# Designing a minibinder against a Bacteroidota nucleoside-diphosphate-sugar epimerase

The site on this Bacteroidota nucleoside-diphosphate-sugar epimerase poses an awkward chemical problem. Much of it is loop, with charged side chains interspersed among hydrophobic ones, so a binder has to cover nonpolar surface while compensating the polar groups it shields from water. All structures and outcomes here are computed, and none has been tested experimentally.

Target sequence: MVRTILITGATGYLGLKFVQSIIQEGYTICVLKRDSSNISNLKALSDNIKFYPSDDAGIDSAFKENNVDLIIHFATLYGRKGENIFEIKEANLDFPLRLLHAAVGNKVKYFLNTGTSLPYLTNHYSLFKSQFSEWLNYFSSQIVTINLLLEHFYGPDDDDSKFVTAMIGKMKKNVPDIELTAGTQLRDFIFIDDVISAYRCVIGNISLFSGFTDVPLGSGETVSIRNLVEIIKESSKSQTRLLFGSIPMRKTELLCSNADISILQNLGWTPKFSLNEGIKKTIDSYKL

Starting binder, 91 residues: GLSDEERAQEFYKLMIEFYKKVVEASEKGELLTKEDLLKEISKGGFSPEEKVRYLDEFMKEFAAYVGDMGIDDQQLMQIIQEAKDELKAQL

Computed backbone of the complex, before any changes:
Amino acid sequence: MVRTILITGATGYLGLKFVQSIIQEGYTICVLKRDSSNISNLKALSDNIKFYPSDDAGIDSAFKENNVDLIIHFATLYGRKGENIFEIKEANLDFPLRLLHAAVGNKVKYFLNTGTSLPYLTNHYSLFKSQFSEWLNYFSSQIVTINLLLEHFYGPDDDDSKFVTAMIGKMKKNVPDIELTAGTQLRDFIFIDDVISAYRCVIGNISLFSGFTDVPLGSGETVSIRNLVEIIKESSKSQTRLLFGSIPMRKTELLCSNADISILQNLGWTPKFSLNEGIKKTIDSYKL
Amino acid sequence: GLSDEERAQEFYKLMIEFYKKVVEASEKGELLTKEDLLKEISKGGFSPEEKVRYLDEFMKEFAAYVGDMGIDDQQLMQIIQEAKDELKAQL
């Protein structure tokens, strides 16, 4: 029975939405946070959330003071804002490995990792995430490890450096035009509420897992980037001109990314929001 | 003169041209540097303060455009950050 959950990245978009979804379920919730993290949104949810620094002393205190059953690791650094390779390594490999090693030493039963569907050689972020997954597998005889391979999630209040939010912002402002690639690549976009329900489905069935398991997490359907942008324009009723092909596509561009959601479906999970529904909800919530 | 919005668009076009050079260099197995970027953005008569502000704006928009960043895209963002740091040190 999972009673105590230790969460990293709880102040981020996905992590905060997850905590909101479980706050009334009776769990003891512990959060590892950096000193720079703004915890006001978490404190507004509950006075009973326990906060610890994310350094070694904070990790030790979290385990010493609590019988942690499950770790959910959301904290990540995408490397999208000019962070150097060693900052990305620290965030995506070194820190989570220290946490995993401490979890093994404290006999934590489950480690639920937020992984990526990106091929491992895509960039520094994906390579370090892949390297961490090897450590999840390495320790899996001592702690059950589940690696959620996330596709592209989107939704209300997401960061405007992410594609969907950025396109909505430009189109709601009716900028004259947007320069784009041809947008022929196929991608799997999943609405944030469906991501949260997938995490909850895994947690509710967590005793069915053993060893190391990769679990693809997406909508199970694809859309071209071109068609996605056209859906956003139509739903926002924007007059913006879409200049497809004005930016070159990389020769190494991944042609298709799509989650095989059969593992989640076998646990009773199915996505509830079509792309059109999720995009409309995201647009309707957008504030200029 | 040009409005701030018009100057921002002018700067953005310089950055798109620089990005095209990054793509061309990558196809030849070559890497551009922050010095290459600083040279490119010197063409428009922008102040150091304007360069920092417009580089910040470009970084945000570029991240959104590319979706899945490849290694060269990530390296471009690292070059931009290095250029910003150098420009800020001069202020």

The binder initially engages mainly through helix 3, helix 4 and the loop connecting them. Each mutant is built on the current lead, the best design so far, and compared with it. Swaps always refer to binder residues.

## 1. p.Ile16Lys/p.Asp73Glu

This pair is computed to be favorable and becomes the current lead. On binder helix 1, Ile16 only grazes target Glu179, whereas lysine forms a salt bridge with it. On helix 4, either acid at position 73 pairs with target Arg250. The added charge pair is a plausible explanation, although the swaps are not tested separately.

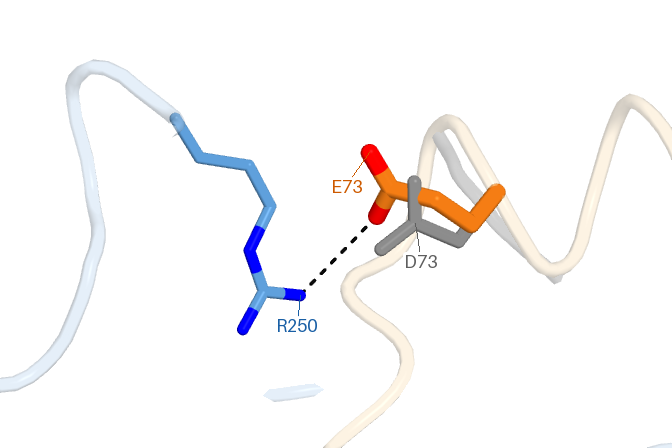
The p.Asp73Glu swap beside target Arg250, with the old side chain gray, the new one orange and the target blue. Throughout, dashed lines are the polar contacts of just the one model drawn; the discussion ignores those that don't recur across predictions.

## 2. p.Asp68Gln/p.Gln74Arg

The modelled interface deteriorates sharply. In the lead, Asp68 on the binder loop bridges to target Arg187 and hydrogen-bonds to target His152, while Gln74 on helix 4 bonds to target Gly79 and His124. The mutant cannot be placed reliably, so neutralizing the acid and crowding the glutamine's niche are only possible causes.

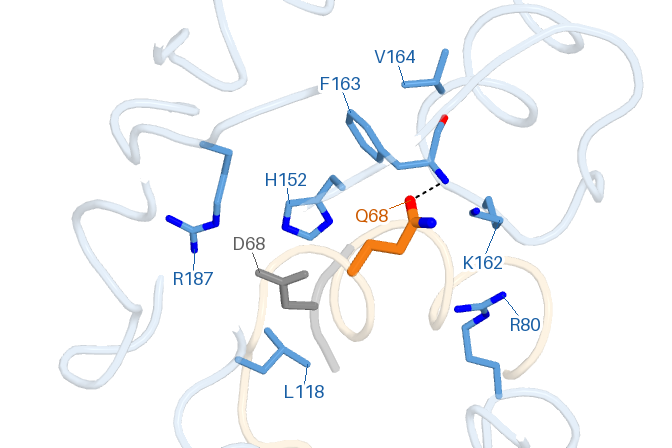
The p.Asp68Gln swap among target residues including Leu118, His152 and Arg187.

## 3. p.Gly67Glu/p.Asp68Thr

These loop swaps are predicted to be very damaging. Binder Gly67's backbone hydrogen bond to target Arg80 disappears, and glutamate makes only glancing contacts. Binder Thr68 gives up the bridge to target Arg187 and settles against target Phe163 and Ile225 as the binder shifts, suggesting that threonine cannot hold the loop in its former position.

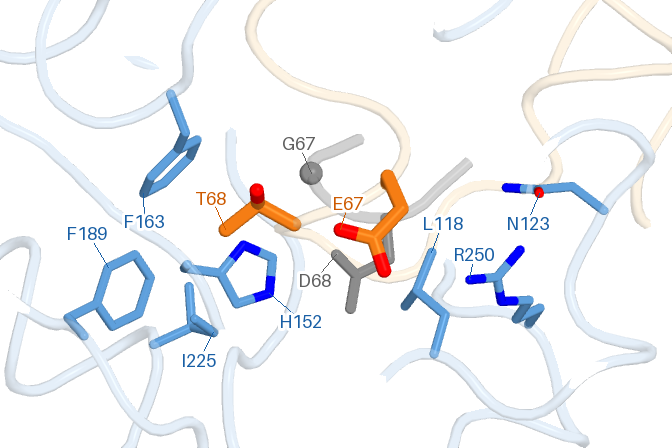
The p.Gly67Glu/p.Asp68Thr swaps with target His152, Phe163, Ile225 and Arg250.

## 4. p.Tyr65Lys/p.Met77Trp

This mutant badly underperforms in silico. The lead's Tyr65, on helix 3, rests against target Met167 and Ile178, while Met77, on helix 4, hardly reaches the target. Lysine may suit that hydrophobic patch poorly, or tryptophan may be too bulky, but no dependable binding geometry emerges to settle it.

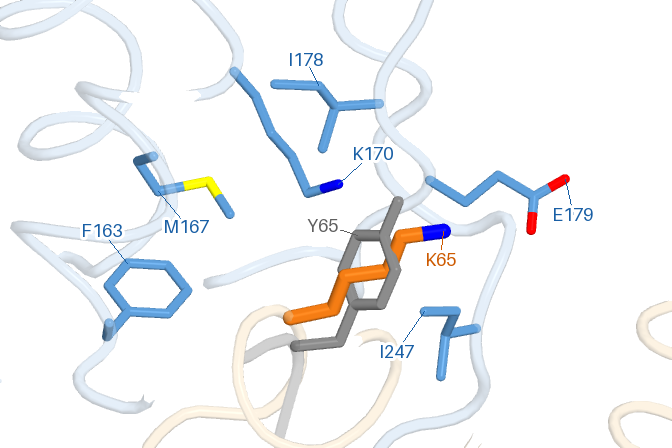
The p.Tyr65Lys swap with target Met167, Lys170 and Ile178.

## 5. p.Met59Arg/p.Gln78Arg

The two arginines are expected to reduce affinity substantially. On binder helix 3, Arg59 lies against target Lys81, which methionine only brushes. On helix 4, Arg78 stays beside target Gly82 but loses glutamine's hydrogen bond to the target Glu83 backbone. Binder Gln74 also loses side-chain contact with target His124, so the disturbance may spread along the helix.

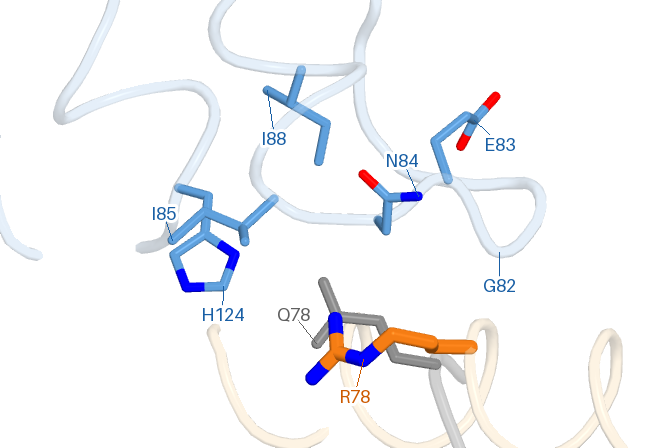
The p.Gln78Arg swap near target Gly82, Glu83, Asn84 and His124.

## 6. p.Tyr65Arg/p.Gln78Ser

The result is computed to be strongly unfavorable. Binder Arg65 trades tyrosine's hydrophobic partners for target Ile247 and a salt bridge with target Glu179, but approaches the positive target Lys170. Binder Ser78 appears too short to bond to the target Glu83 backbone, and binder Gln74 again loosens its hold on target His124. A new salt bridge need not repay the contacts it replaces.

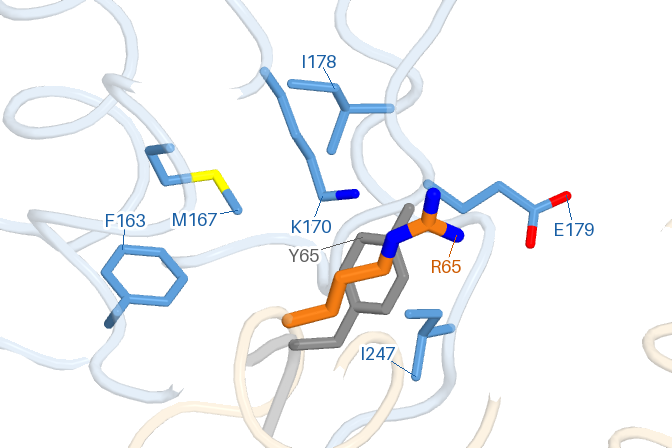
The p.Tyr65Arg swap with target Lys170, Glu179 and Ile247.

## 7. p.Ala63Glu/p.Ala64Trp

This helix 3 mutant underperforms in silico. Position 63 exchanges a backbone hydrogen bond to target Arg80 for contact with target Ala166, and tryptophan reaches target Ile247 where alanine makes only light contacts. Binder Asp68 gains a bridge to target Arg250 but loses its bond to target His152, suggesting that the added bulk displaces the adjoining loop.

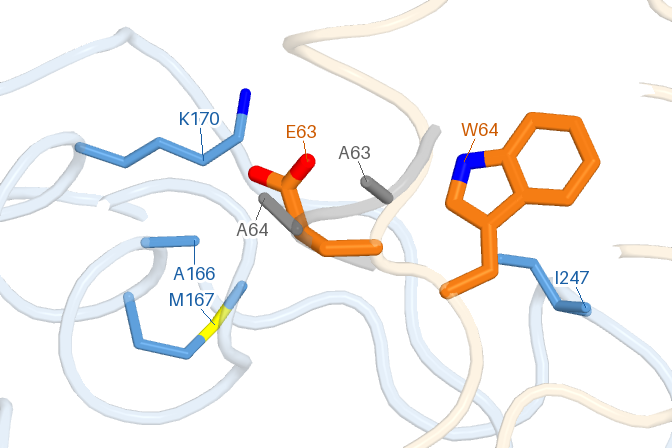
The p.Ala63Glu/p.Ala64Trp swaps near target Ala166 and Ile247, with the old binder overlaid on the new pose.

## 8. p.Glu73Ile/p.Gln78Tyr

Together these helix 4 swaps are predicted to be highly damaging. Isoleucine cannot keep the salt bridge to target Arg250, and tyrosine meets target Asn84 without bonding to the target Glu83 backbone. Binder Ala63 and Gly67 also lose their backbone bonds to target Arg80. New contacts from binder Tyr19 apparently cannot offset these polar losses.

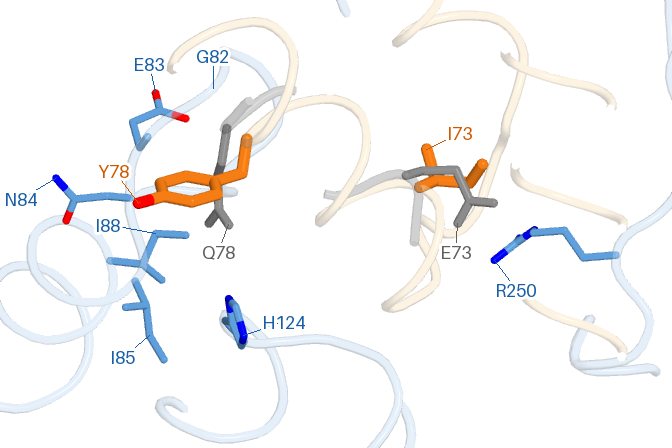
The p.Glu73Ile/p.Gln78Tyr swaps with target Glu83, Asn84 and Arg250.

## 9. p.Glu17Ala/p.Ser26Leu

These helix 1 swaps are computed to be unfavorable. Neither position touches the target consistently, before or after, so the contacts do not explain the result.

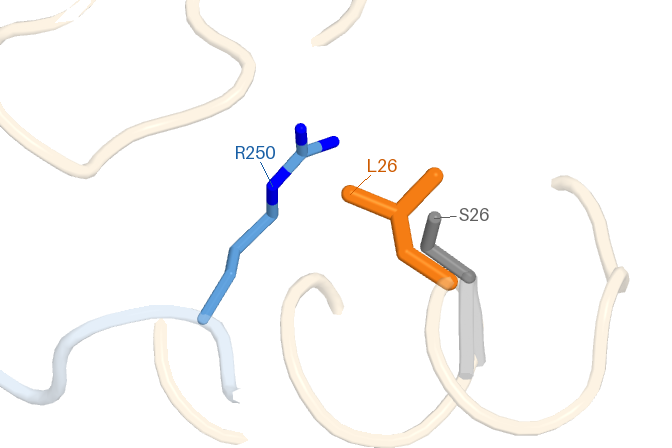
The p.Ser26Leu swap and target Arg250, with the old binder superimposed on the new pose.

## 10. p.Ala63Ser/p.Glu73Asp

This combination is expected to reduce affinity. Binder Ser63 keeps the backbone bond to target Arg80 and adds one from its hydroxyl, while binder Asp73 still pairs with target Arg250. The contacts reveal no clear cost, though both new residues generally favor helices less than those they replace.

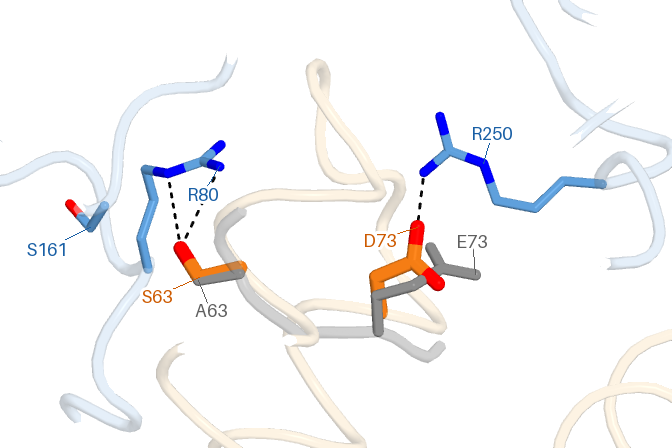
The p.Ala63Ser/p.Glu73Asp swaps with target Arg80, Ser161 and Arg250.

## 11. p.Met77Asp/p.Gln78Leu

Here the modelled interface deteriorates severely, leaving no trustworthy placement of the binder. Leucine cannot reproduce binder Gln78's hydrogen bond to the target Glu83 backbone, and aspartate puts a charged, poor helix former at lightly contacting position 77. Either could contribute.

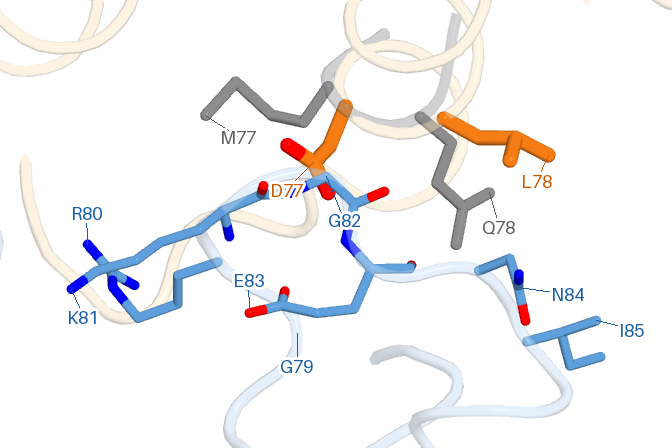
The p.Met77Asp/p.Gln78Leu mutant overlaid on the earlier pose, beside target Gly79 through Ile85.

## 12. p.Gly67Asp/p.Ile71Tyr

The pair is predicted to be tolerated, with essentially no change, and is not carried forward. Binder Asp67 replaces glycine's backbone bond to target Arg80 with a bridge to target Arg187, a hydrogen bond to target Gln185 and contact with target Phe163 and Ile225. On helix 4, Tyr71 keeps the backbone bond to target Thr122 but loses isoleucine's fit against target Asn123 and His124. Gain and loss may cancel.

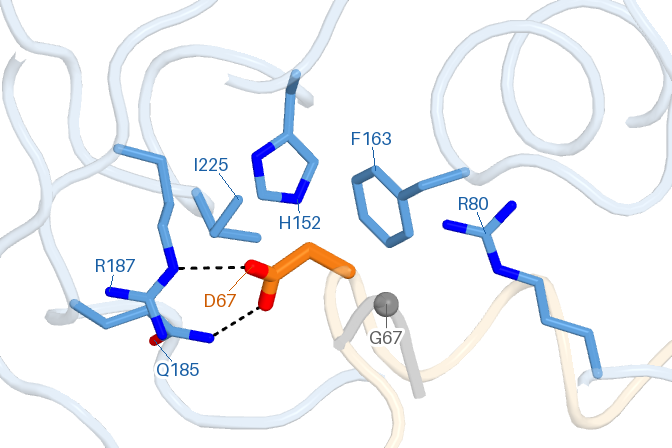
The p.Gly67Asp swap with target Phe163, Gln185, Arg187 and Ile225.

## 13. p.Gly67Glu/p.Asp68Tyr

This mutant outperforms the current lead in silico and replaces it. Binder Glu67 gives up glycine's bond to target Arg80 and takes over the bridge to target Arg187, lying against target His152, Phe163 and Ile225, albeit near the negative target Glu253. Binder Tyr68 spreads across target Leu118, Thr122, Arg250 and Leu254, and hydrogen-bonds to that same Glu253, where aspartate faced a like charge.

Mutant 3 differs only in having threonine at position 68, so tyrosine is clearly preferred over it alongside Glu67. The ring probably seats the loop so that the acid can reach its partner.

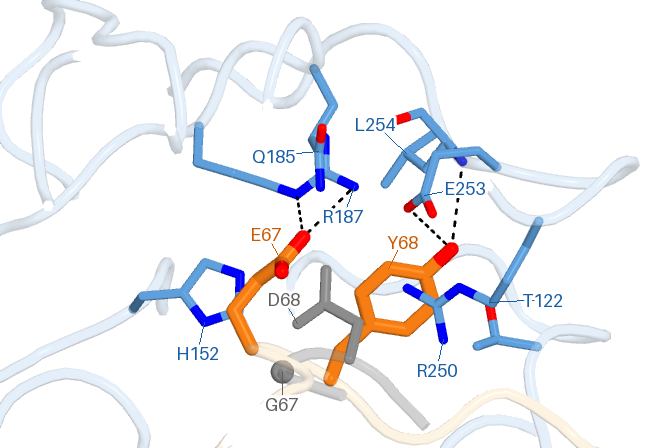
The p.Gly67Glu/p.Asp68Tyr swaps with target Arg187, Arg250, Glu253 and Leu254.

## 14. p.Tyr68Asp/p.Met69Ala

With these loop swaps, the modelled interface deteriorates. Binder Asp68 regains target His152 and Arg187 but forfeits the ring's broad contact, and may compete with binder Glu67 for the arginine. Binder Ala69 keeps the backbone bond to target Asn123 while losing methionine's contact with target Arg80. Lost packing at either position could be responsible.

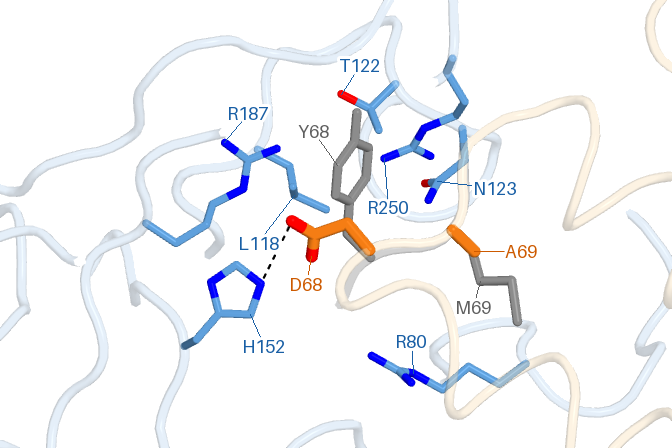
The p.Tyr68Asp/p.Met69Ala swaps with target Arg80, Asn123, His152 and Arg187.

## 15. p.Ile71Val/p.Gln78Ser

Shortening these helix 4 residues is computed to be unfavorable. Valine retains the backbone bond to target Thr122 but no longer nestles against target Asn123 and His124. Serine loses the bonds that glutamine makes in this lead to target His124 and the target Glu83 backbone. Both seem to lack the necessary reach.

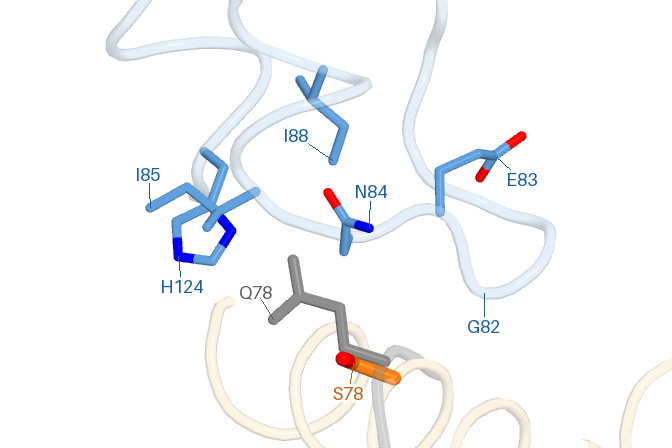
The p.Gln78Ser swap near target Gly82, Glu83 and His124.

## 16. p.Glu27Ser/p.Tyr68Val

These swaps are expected to reduce affinity greatly. On binder helix 1, serine removes the salt bridge to target Lys251. Valine leaves tyrosine's site for target His152, Phe163, Phe189 and Ile225, the binder shifts, and its Glu67 loses target Arg187. The resemblance to mutant 3 suggests that small beta-branched residues at position 68 misplace the loop, though the lost helix 1 bridge may also matter.

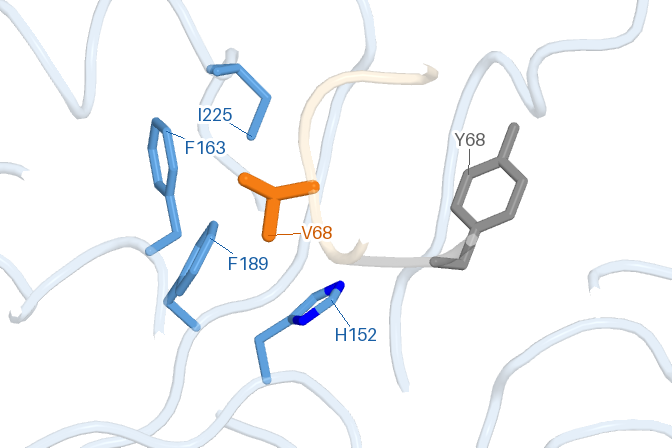
The p.Tyr68Val swap with target His152, Phe163, Phe189 and Ile225, with the old binder overlaid on the new pose.

## The resulting design and what the target favors

The best design is mutant 13, carrying p.Ile16Lys/p.Gly67Glu/p.Asp68Tyr/p.Asp73Glu, and it far outperforms the start in silico.

Final sequence: GLSDEERAQEFYKLMKEFYKKVVEASEKGELLTKEDLLKEISKGGFSPEEKVRYLDEFMKEFAAYVEYMGIDEQQLMQIIQEAKDELKAQL

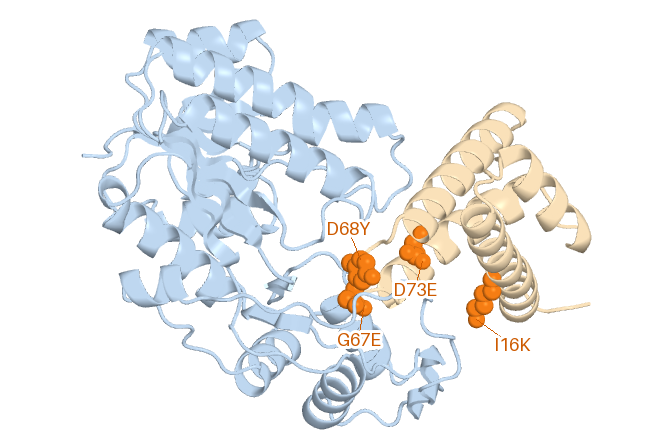
The whole final complex, with the target pale blue, the binder pale orange and side chains that differ from the start as orange spheres.

The predictions favor a binder loop that offers an acid to target Arg187, best achieved here by Glu67 beside an aromatic, hydrogen-bonding Tyr68, with Met69 covering target Arg80. On helix 4, they favor hydrophobic Ile71, an acid at 73 facing target Arg250, and glutamines at 74 and 78 to bond with the target's loop backbone and His124. Binder Lys16, Glu27 and Glu61 complement target Glu179, Lys251 and Lys170, respectively.

Because swaps come in pairs, most single-position preferences remain inferences. With that caveat, the predictions argue against threonine or valine at binder position 68, positive charge in place of Tyr65, added bulk at 63 and 64, and replacing Gln78.